Substitutions in a minibinder against DNA polymerase III subunit chi

The target is the chi subunit of DNA polymerase III from Pseudomonas aeruginosa.

Target sequence: MTRVDFYVIPSADPSARLQVACRLAEKAWRQGMQVYLHCADEAQRSELDGRLWSFRGEAFIPHSLAEEDAEAPVALGLGEPPGNHRDLLINLTLEAPGFVPNFSRVAELVVEEPAIRQAARDKFRFYREQGYPLQDHRLPRI

Starting binder sequence: NKEKEKIIEILIAGLRKAWKVFRPAYRTLQKTKEKESEEAKRKREEAERLLAIFEKIYKIFQAAIKEVEAQ

Structure prediction before any mutation:
């Protein structure tokens, strides 16, 4: 049964989601999970890819664009995930994608920016109406 | 501060290029991790050696990025 976790970030900056996405992807990868980072557009995907390369510090996170290496434990994509990525979906788009049921967990990232906040409320209602187990996590100030 | 951003972009591009060279070694470890033949063990040992080199490259580039950010 797919679980949905909403991470509430105390920031108005949309890019704060990218920092949290990197931390979630690293944690999941260290636990042996296959992670799909669902990006809204190529600019966001490119920025996230760069952040994963410069993210902490002591160990690199094996990752690739989904179309370049479908077997990477952390894959970044704009559309449908590779078939082997079924553990964690990190959604950086404003909509609930149709492939949500393929994953064991979905992470939704919320900032105080109005459009993202409104989309998060709409997605929360949608997931609740579909019967997904839901939780909120309020993150500390960074 | 456009200069700092350009330097960091070049360093990240270097890491990305280096990873493409070492990525086959990583995939070899994934594909052979449960195999017990002498050939599989030899492949894992060579792949581990190559990935240790990449890890050193990664740490050097991270230190350089950190130093550029501090300026």
């Amino acid at each position: 049964m797919t679980r949905v976790d909403f991470y509430v970030i105390p920031s108005a900056d949309p890019s704060a989601r990218l920092q949290v996405a990197c931390r979630l992807a690293e944690k999941a990868w260290r636990q042996g999970m296959q992670v799909y980072l669902h990006c809204a557009d190529e600019a966001q995907r490119s920025e996230l890819d760069g952040r994963l390369w410069s993210f902490r510090g002591e160990a690199f996170i094996p990752h690739s664009l989904a179309e370049e290496d479908a077997e990477a434990p952390v894959a970044l994509g704009l559309g449908e995930p590779p078939g082997n990525h079924r553990d964690l979906l990190i959604n950086l788009t404003l909509e609930a994608p149709g492939f949500v049921p393929n994953f064991s967990r979905v992470a939704e990232l919320v900032v105080e920016e109005p459009a993202i906040r409104q989309a998060a409320r709409d997605k929360f209602r949608f997931y609740r109406e579909q019967g997904y187990p839901l939780q909120d996590h309020r993150l500390p100030r960074i | 501060n456009k200069e700092k951003e350009k330097i960091i972009e070049i360093l990240i591009a270097g890491l990305r290029k280096a990873w493409k060279v070492f990525r086959p070694a990583y995939r070899t470890l994934q594909k052979t991790k449960e195999k017990e033949s002498e050939e599989a063990k030899r492949k894992r040992e060579e792949a581990e050696r190559l990935l240790a080199i990449f890890e050193k490259i990664y740490k050097i580039f991270q230190a350089a990025i950190k130093e550029v950010e501090a300026q």

Every structure and outcome here reflects a computed view of the interface, and none has been measured in a lab.

The first mutant is Q30E, on the binder's first helix, where Gln30 only grazes the target's Glu71 and Pro73. Should the binder carry Q30E, its predicted affinity holds about steady. Glu30 finds no lasting partner, which suggests that the position is too peripheral for the added charge to matter. The starting design remains the running best.

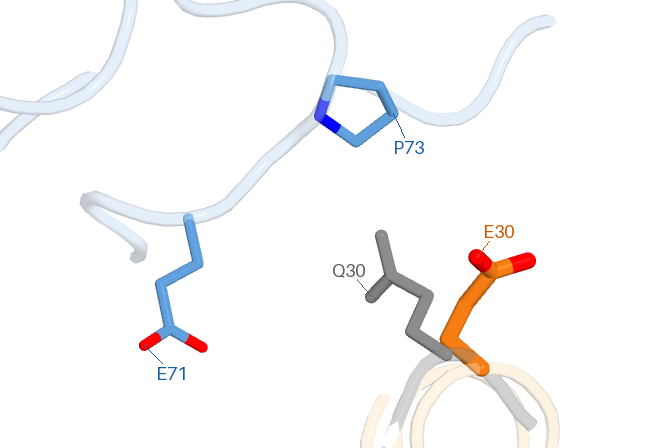
Q30E, with the old side chain in gray, the new one in orange, and target residues Glu71 and Pro73 in blue. Here and below, any dashes link polar atoms that lie close in one sampled model; some don't hold up in repeat predictions, and the text doesn't count them.

W19Y changes a tryptophan in the middle of the first helix that lies against the target's Trp53 and Phe60. In this variant, the binder's modelled hold is weaker. Tyr19 still reaches both rings and adds target Pro62, but the binder shifts, and its Ile12, Arg23 and Tyr26 lose contacts with target Gly50, Ser64 and Pro73, respectively. The broader indole probably seats the helix in a way that a phenol cannot, and Trp19 stays.

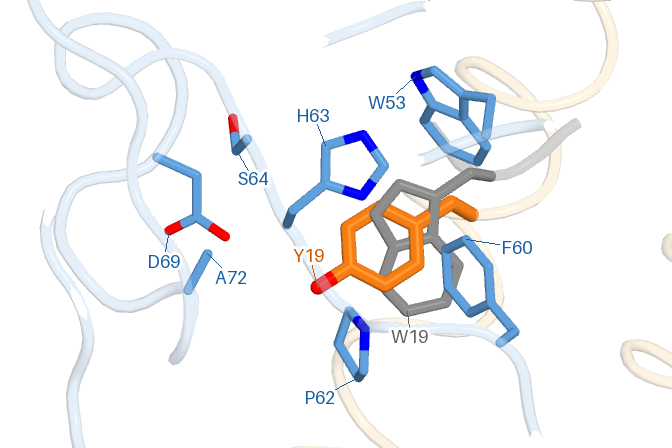
W19Y among target residues including Trp53, Phe60, Pro62 and Ser64.

Y58V takes us to the second helix, where the binder's Tyr58 rests on target Ala59 and Phe60. With valine installed, the design is predicted to be a roughly equivalent binder. Val58 makes no consistent contact, but hydrogen bonds appear elsewhere, including binder Trp19 to target Ser64 and binder Tyr26 to target Trp29. These may offset the missing ring. The substitution is not kept.

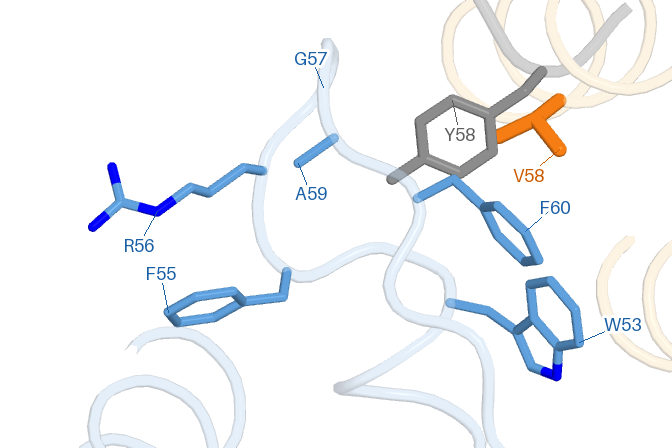
Y58V with target Trp53, Ala59, Phe60 and their neighbours.

R16K alters a first-helix arginine that forms a salt bridge with target Asp49 and leans on target Trp53. The prediction shows no real change from the running best. Lysine preserves both interactions, so a positive charge on a long aliphatic stem seems to serve in either form. Arg16 is retained.

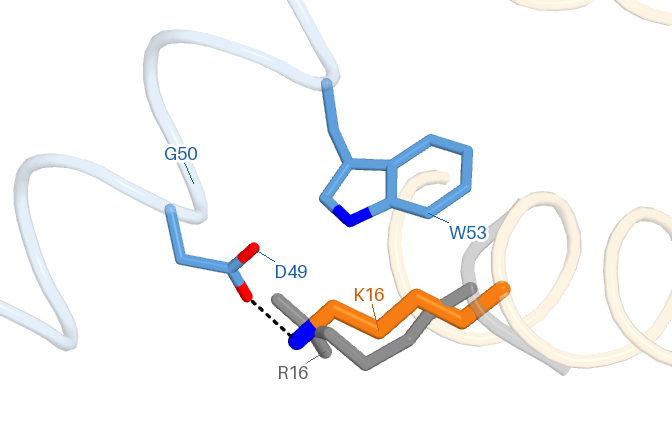
R16K beside target Asp49, Gly50 and Trp53.

Y58L puts leucine in place of the tyrosine lying on target Ala59 and Phe60. It leaves the computed hold much as it was. Leu58 touches target Trp53 and Phe60, and the binder's Gln62 gains a hydrogen bond to the backbone of target Ala59. In this background the tyrosine apparently offers little that cannot be made up, though leucine brings no advantage and is set aside.

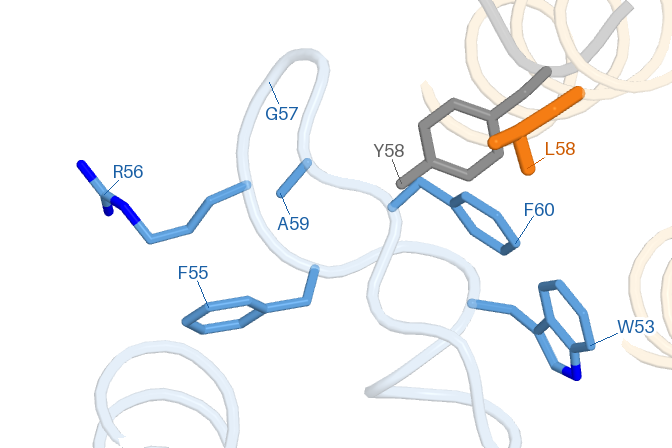
Y58L with target residues including Trp53, Ala59 and Phe60.

K31N lies in the loop between the binder's helices, where Lys31 just brushes target Glu71. Following this substitution, the design is expected to bind about as strongly as before. Asn31 is equally marginal to the interface, so the lysine's charge was probably doing little. The running best is unchanged.

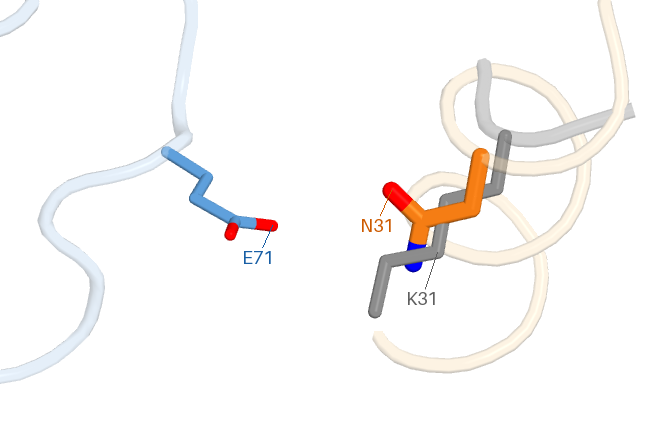
K31N near target Glu71.

Q62E replaces a second-helix glutamine that hydrogen-bonds to the backbone of target Trp53. With glutamate there, predicted affinity stays about level. Glu62 lacks the amide donor, loses the bond and only skims target Ser54, Phe55 and Arg56. Either that bond is worth little as glutamine makes it, or new contacts compensate, such as a salt bridge from binder Lys31 to target Glu71. This mutant is not carried forward.

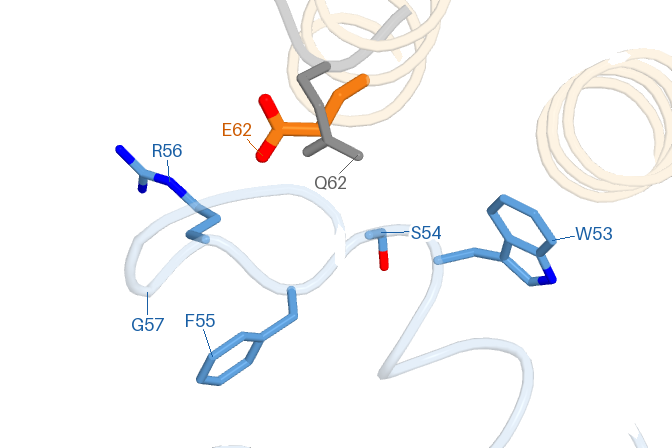
Q62E alongside the target stretch from Trp53 to Gly57.

K59H changes a second-helix lysine in glancing contact with target Glu58. In this variant, the modelled hold is essentially unchanged. His59 settles against that glutamate and hydrogen-bonds to its backbone, while other contacts lapse, including binder Phe54 with target Trp53. The gains and losses may simply cancel, and we continue from the starting design.

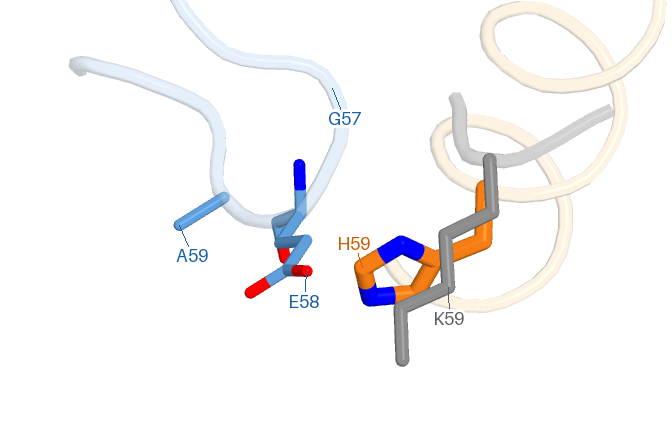
K59H with target Gly57, Glu58 and Ala59.

Q62L swaps the glutamine bonded to the backbone of target Trp53 for a side chain with no polar group. With leucine installed, the design is predicted to be a superior binder. Leu62 gives up the hydrogen bond but fits against target Ser54 and Gly57, and the binder's Tyr58 now reaches target Trp53. Glycine leaves the target's main chain exposed, and a shorter, branched residue may sit more snugly on it. Q62L becomes the running best.

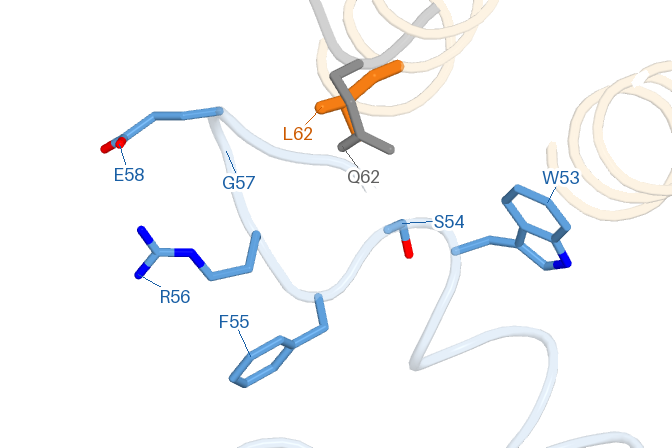
Q62L with target residues including Trp53, Ser54 and Gly57.

L62N exchanges that leucine, with its contacts to target Ser54 and Gly57, for a polar residue of similar shape. The computed result is an improvement on the running best. Asn62 stays against target Gly57 and restores the hydrogen bond to the backbone of target Trp53. One turn away, binder Tyr58 gains packing and a backbone hydrogen bond with target Arg56. Across the four residues tried here, the likeliest reading is that the shorter reach of leucine and asparagine fits better than that of glutamine or glutamate, and that an amide helps once the length suits. Asn62 is carried forward.

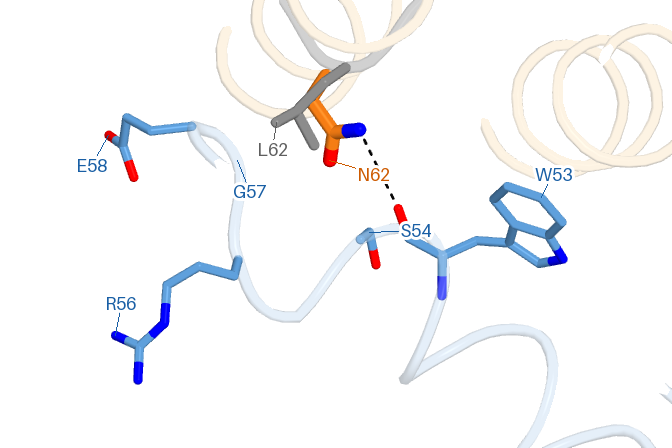
L62N with target Trp53, Ser54, Arg56, Gly57 and Glu58.

Y58R replaces a tyrosine that now hydrogen-bonds to the backbone of target Trp53, Arg56 and Ala59, and lies against those residues as well as Gly57 and Phe60. The substitution leaves the predicted hold looser than in the running best. Arg58 finds backbone bonds of its own, to target Gly57 and Ala59, but its packing shrinks to Phe60. A flexible, charged chain probably fills this target loop less well than a rigid ring, and Tyr58 stays.

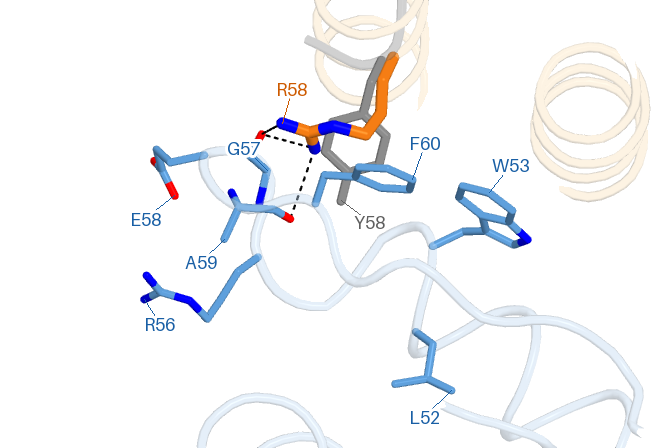
Y58R with target Trp53 and the loop from Arg56 to Phe60.

I65L sits toward the end of the second helix, where Ile65 scarcely reaches target Ser54. Following the swap, the design is expected to bind about as well as before. Leu65 makes the same faint contact, so the branching of this side chain seems unimportant at the rim. Ile65 is retained.

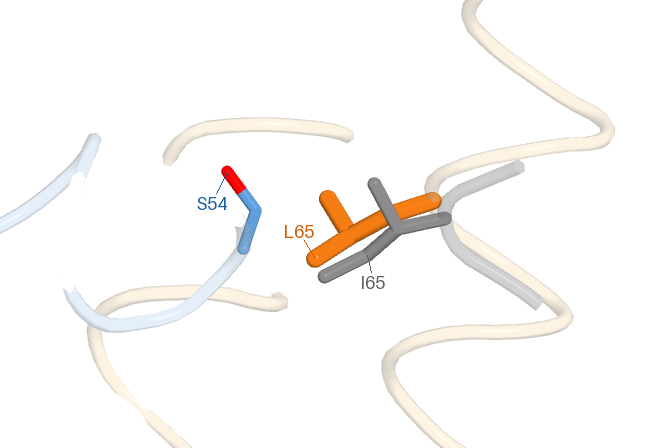
I65L near target Ser54.

R23F removes a first-helix arginine that lies along target Asp69 and forms a salt bridge with it. Should the binder carry R23F, its predicted affinity rises. Phe23 spreads over target Asp69, Glu71 and Ala72. Even an acidic loop presents nonpolar surface, through its methylene and methyl groups, and a flat ring may use that better than arginine uses an exposed charge. Binder Trp19 also gains hydrogen bonds to target Ser64 and the His63 backbone, and binder Lys20 pairs with target Glu68. Those last two contacts appear with Y58R and I65L too, so they are unlikely to explain the gain alone. Phe23 joins Asn62 in the running best.

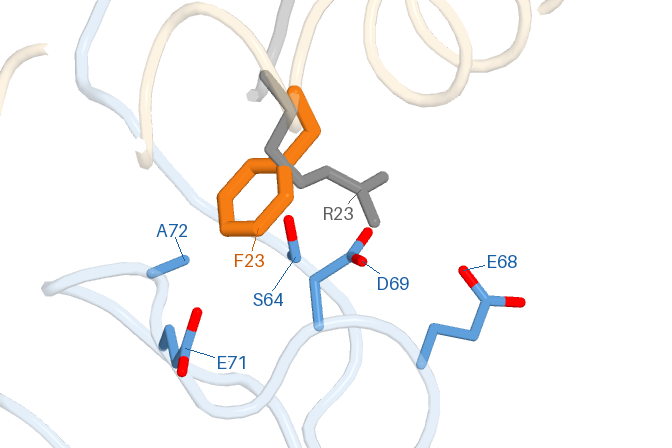
R23F with target Ser64, Glu68, Asp69, Glu71 and Ala72.

L15Y enlarges a first-helix leucine that sits against target Trp53. In this variant, the predicted hold is far weaker. No reliable placement of the binder emerges, so there are no contacts to explain the loss. One possibility is that tyrosine is too bulky for the space beside the target's tryptophan. Leu15 is kept.

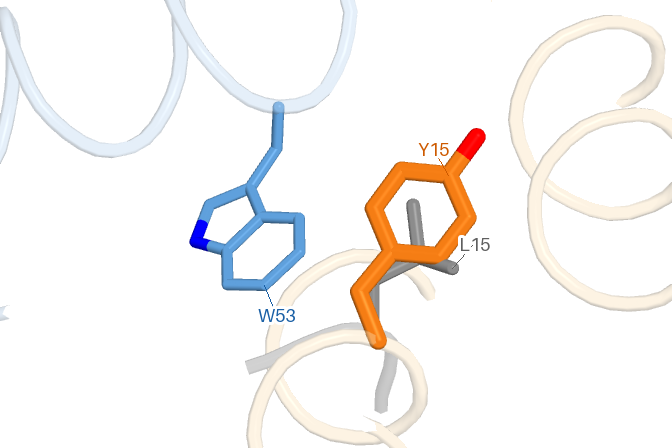
L15Y beside target Trp53.

Y58L now comes up in the binder carrying R23F+Q62N, where Tyr58 is packed and hydrogen-bonded against target Trp53 and the loop that follows it. With leucine installed, the design is predicted to be a greatly inferior binder. Leu58 touches target Trp53 and Phe60, as it did earlier, but cannot supply the bonds to the backbone, and binder Arg16 loses its salt bridge to target Asp49. The same substitution was neutral in the starting design. The tyrosine seems to have become important as its contacts grew with the changes at binder position 62, although Phe23 also differs between the two backgrounds. Tyr58 stays.

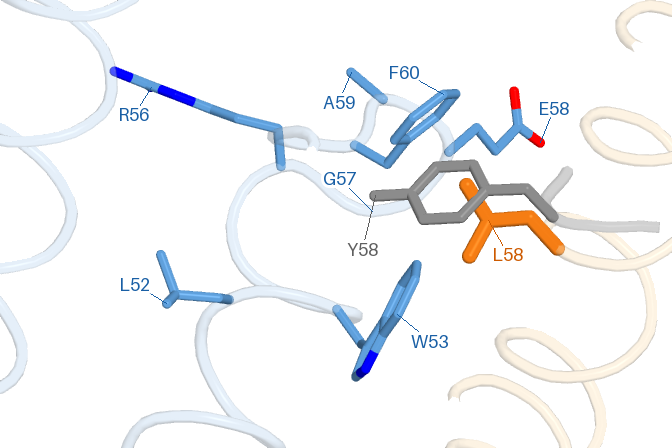
Y58L with target residues including Trp53, Arg56, Ala59 and Phe60.

Y26K replaces a first-helix tyrosine that rests on target Pro62 and Pro73. Following this substitution, the design is expected to bind much more weakly. Lys26 keeps only the Pro62 contact, and binder Trp19 loses its packing on target Pro62 along with its hydrogen bonds to target His63 and Ser64. Aromatic rings stack well on prolines, and this one probably steadies the neighbouring stretch of helix too. The substitution is dropped.

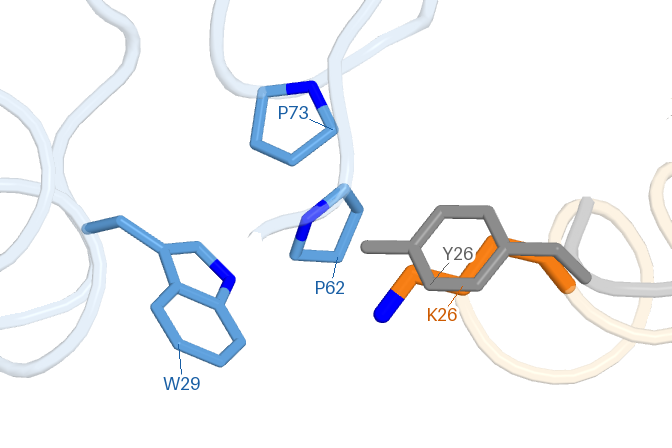
Y26K with target Trp29, Pro62 and Pro73.

The best design overall is R23F+Q62N, with position 62 reached by way of leucine. It is predicted to be far better than the starting binder, and its modelled interface carries moderate confidence.

Final binder sequence: NKEKEKIIEILIAGLRKAWKVFFPAYRTLQKTKEKESEEAKRKREEAERLLAIFEKIYKIFNAAIKEVEAQ

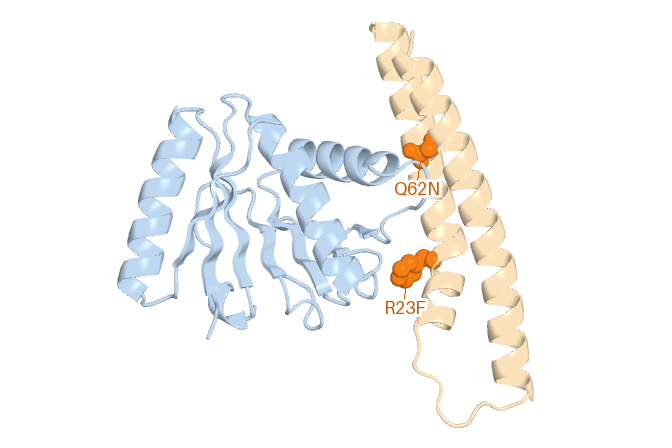
The final complex, with the target in pale blue, the binder in pale orange, and the substituted side chains Phe23 and Asn62 as orange spheres.

The predictions favor a binder that covers the target's Trp53 and Phe60 with hydrophobic side chains, supplied here by Ile12, Leu15, Trp19, Phe54 and Tyr58. Along the binder's first helix they prefer leucine to tyrosine at 15 and tryptophan to tyrosine at 19, with phenylalanine at 23 for the target's acidic loop and tyrosine at 26 for its prolines. The binder's Arg16, Lys20 and Arg27 meet target Asp49, Glu68 and Glu71, respectively, and lysine does about as well at 16 in the starting background. On the second helix, the favored pairing is tyrosine at 58 with a short amide at 62, both packing closely and bonding to the target's backbone between Trp53 and Ala59.

The predictions argue against added bulk at binder position 15, a smaller ring at 19, lysine at 26, and giving up Tyr58 once Asn62 is present. The substitutions tried at peripheral binder positions 30, 31, 59 and 65 make little difference. Position 58 shows, however, that tolerance seen in one background needs checking again after the interface changes.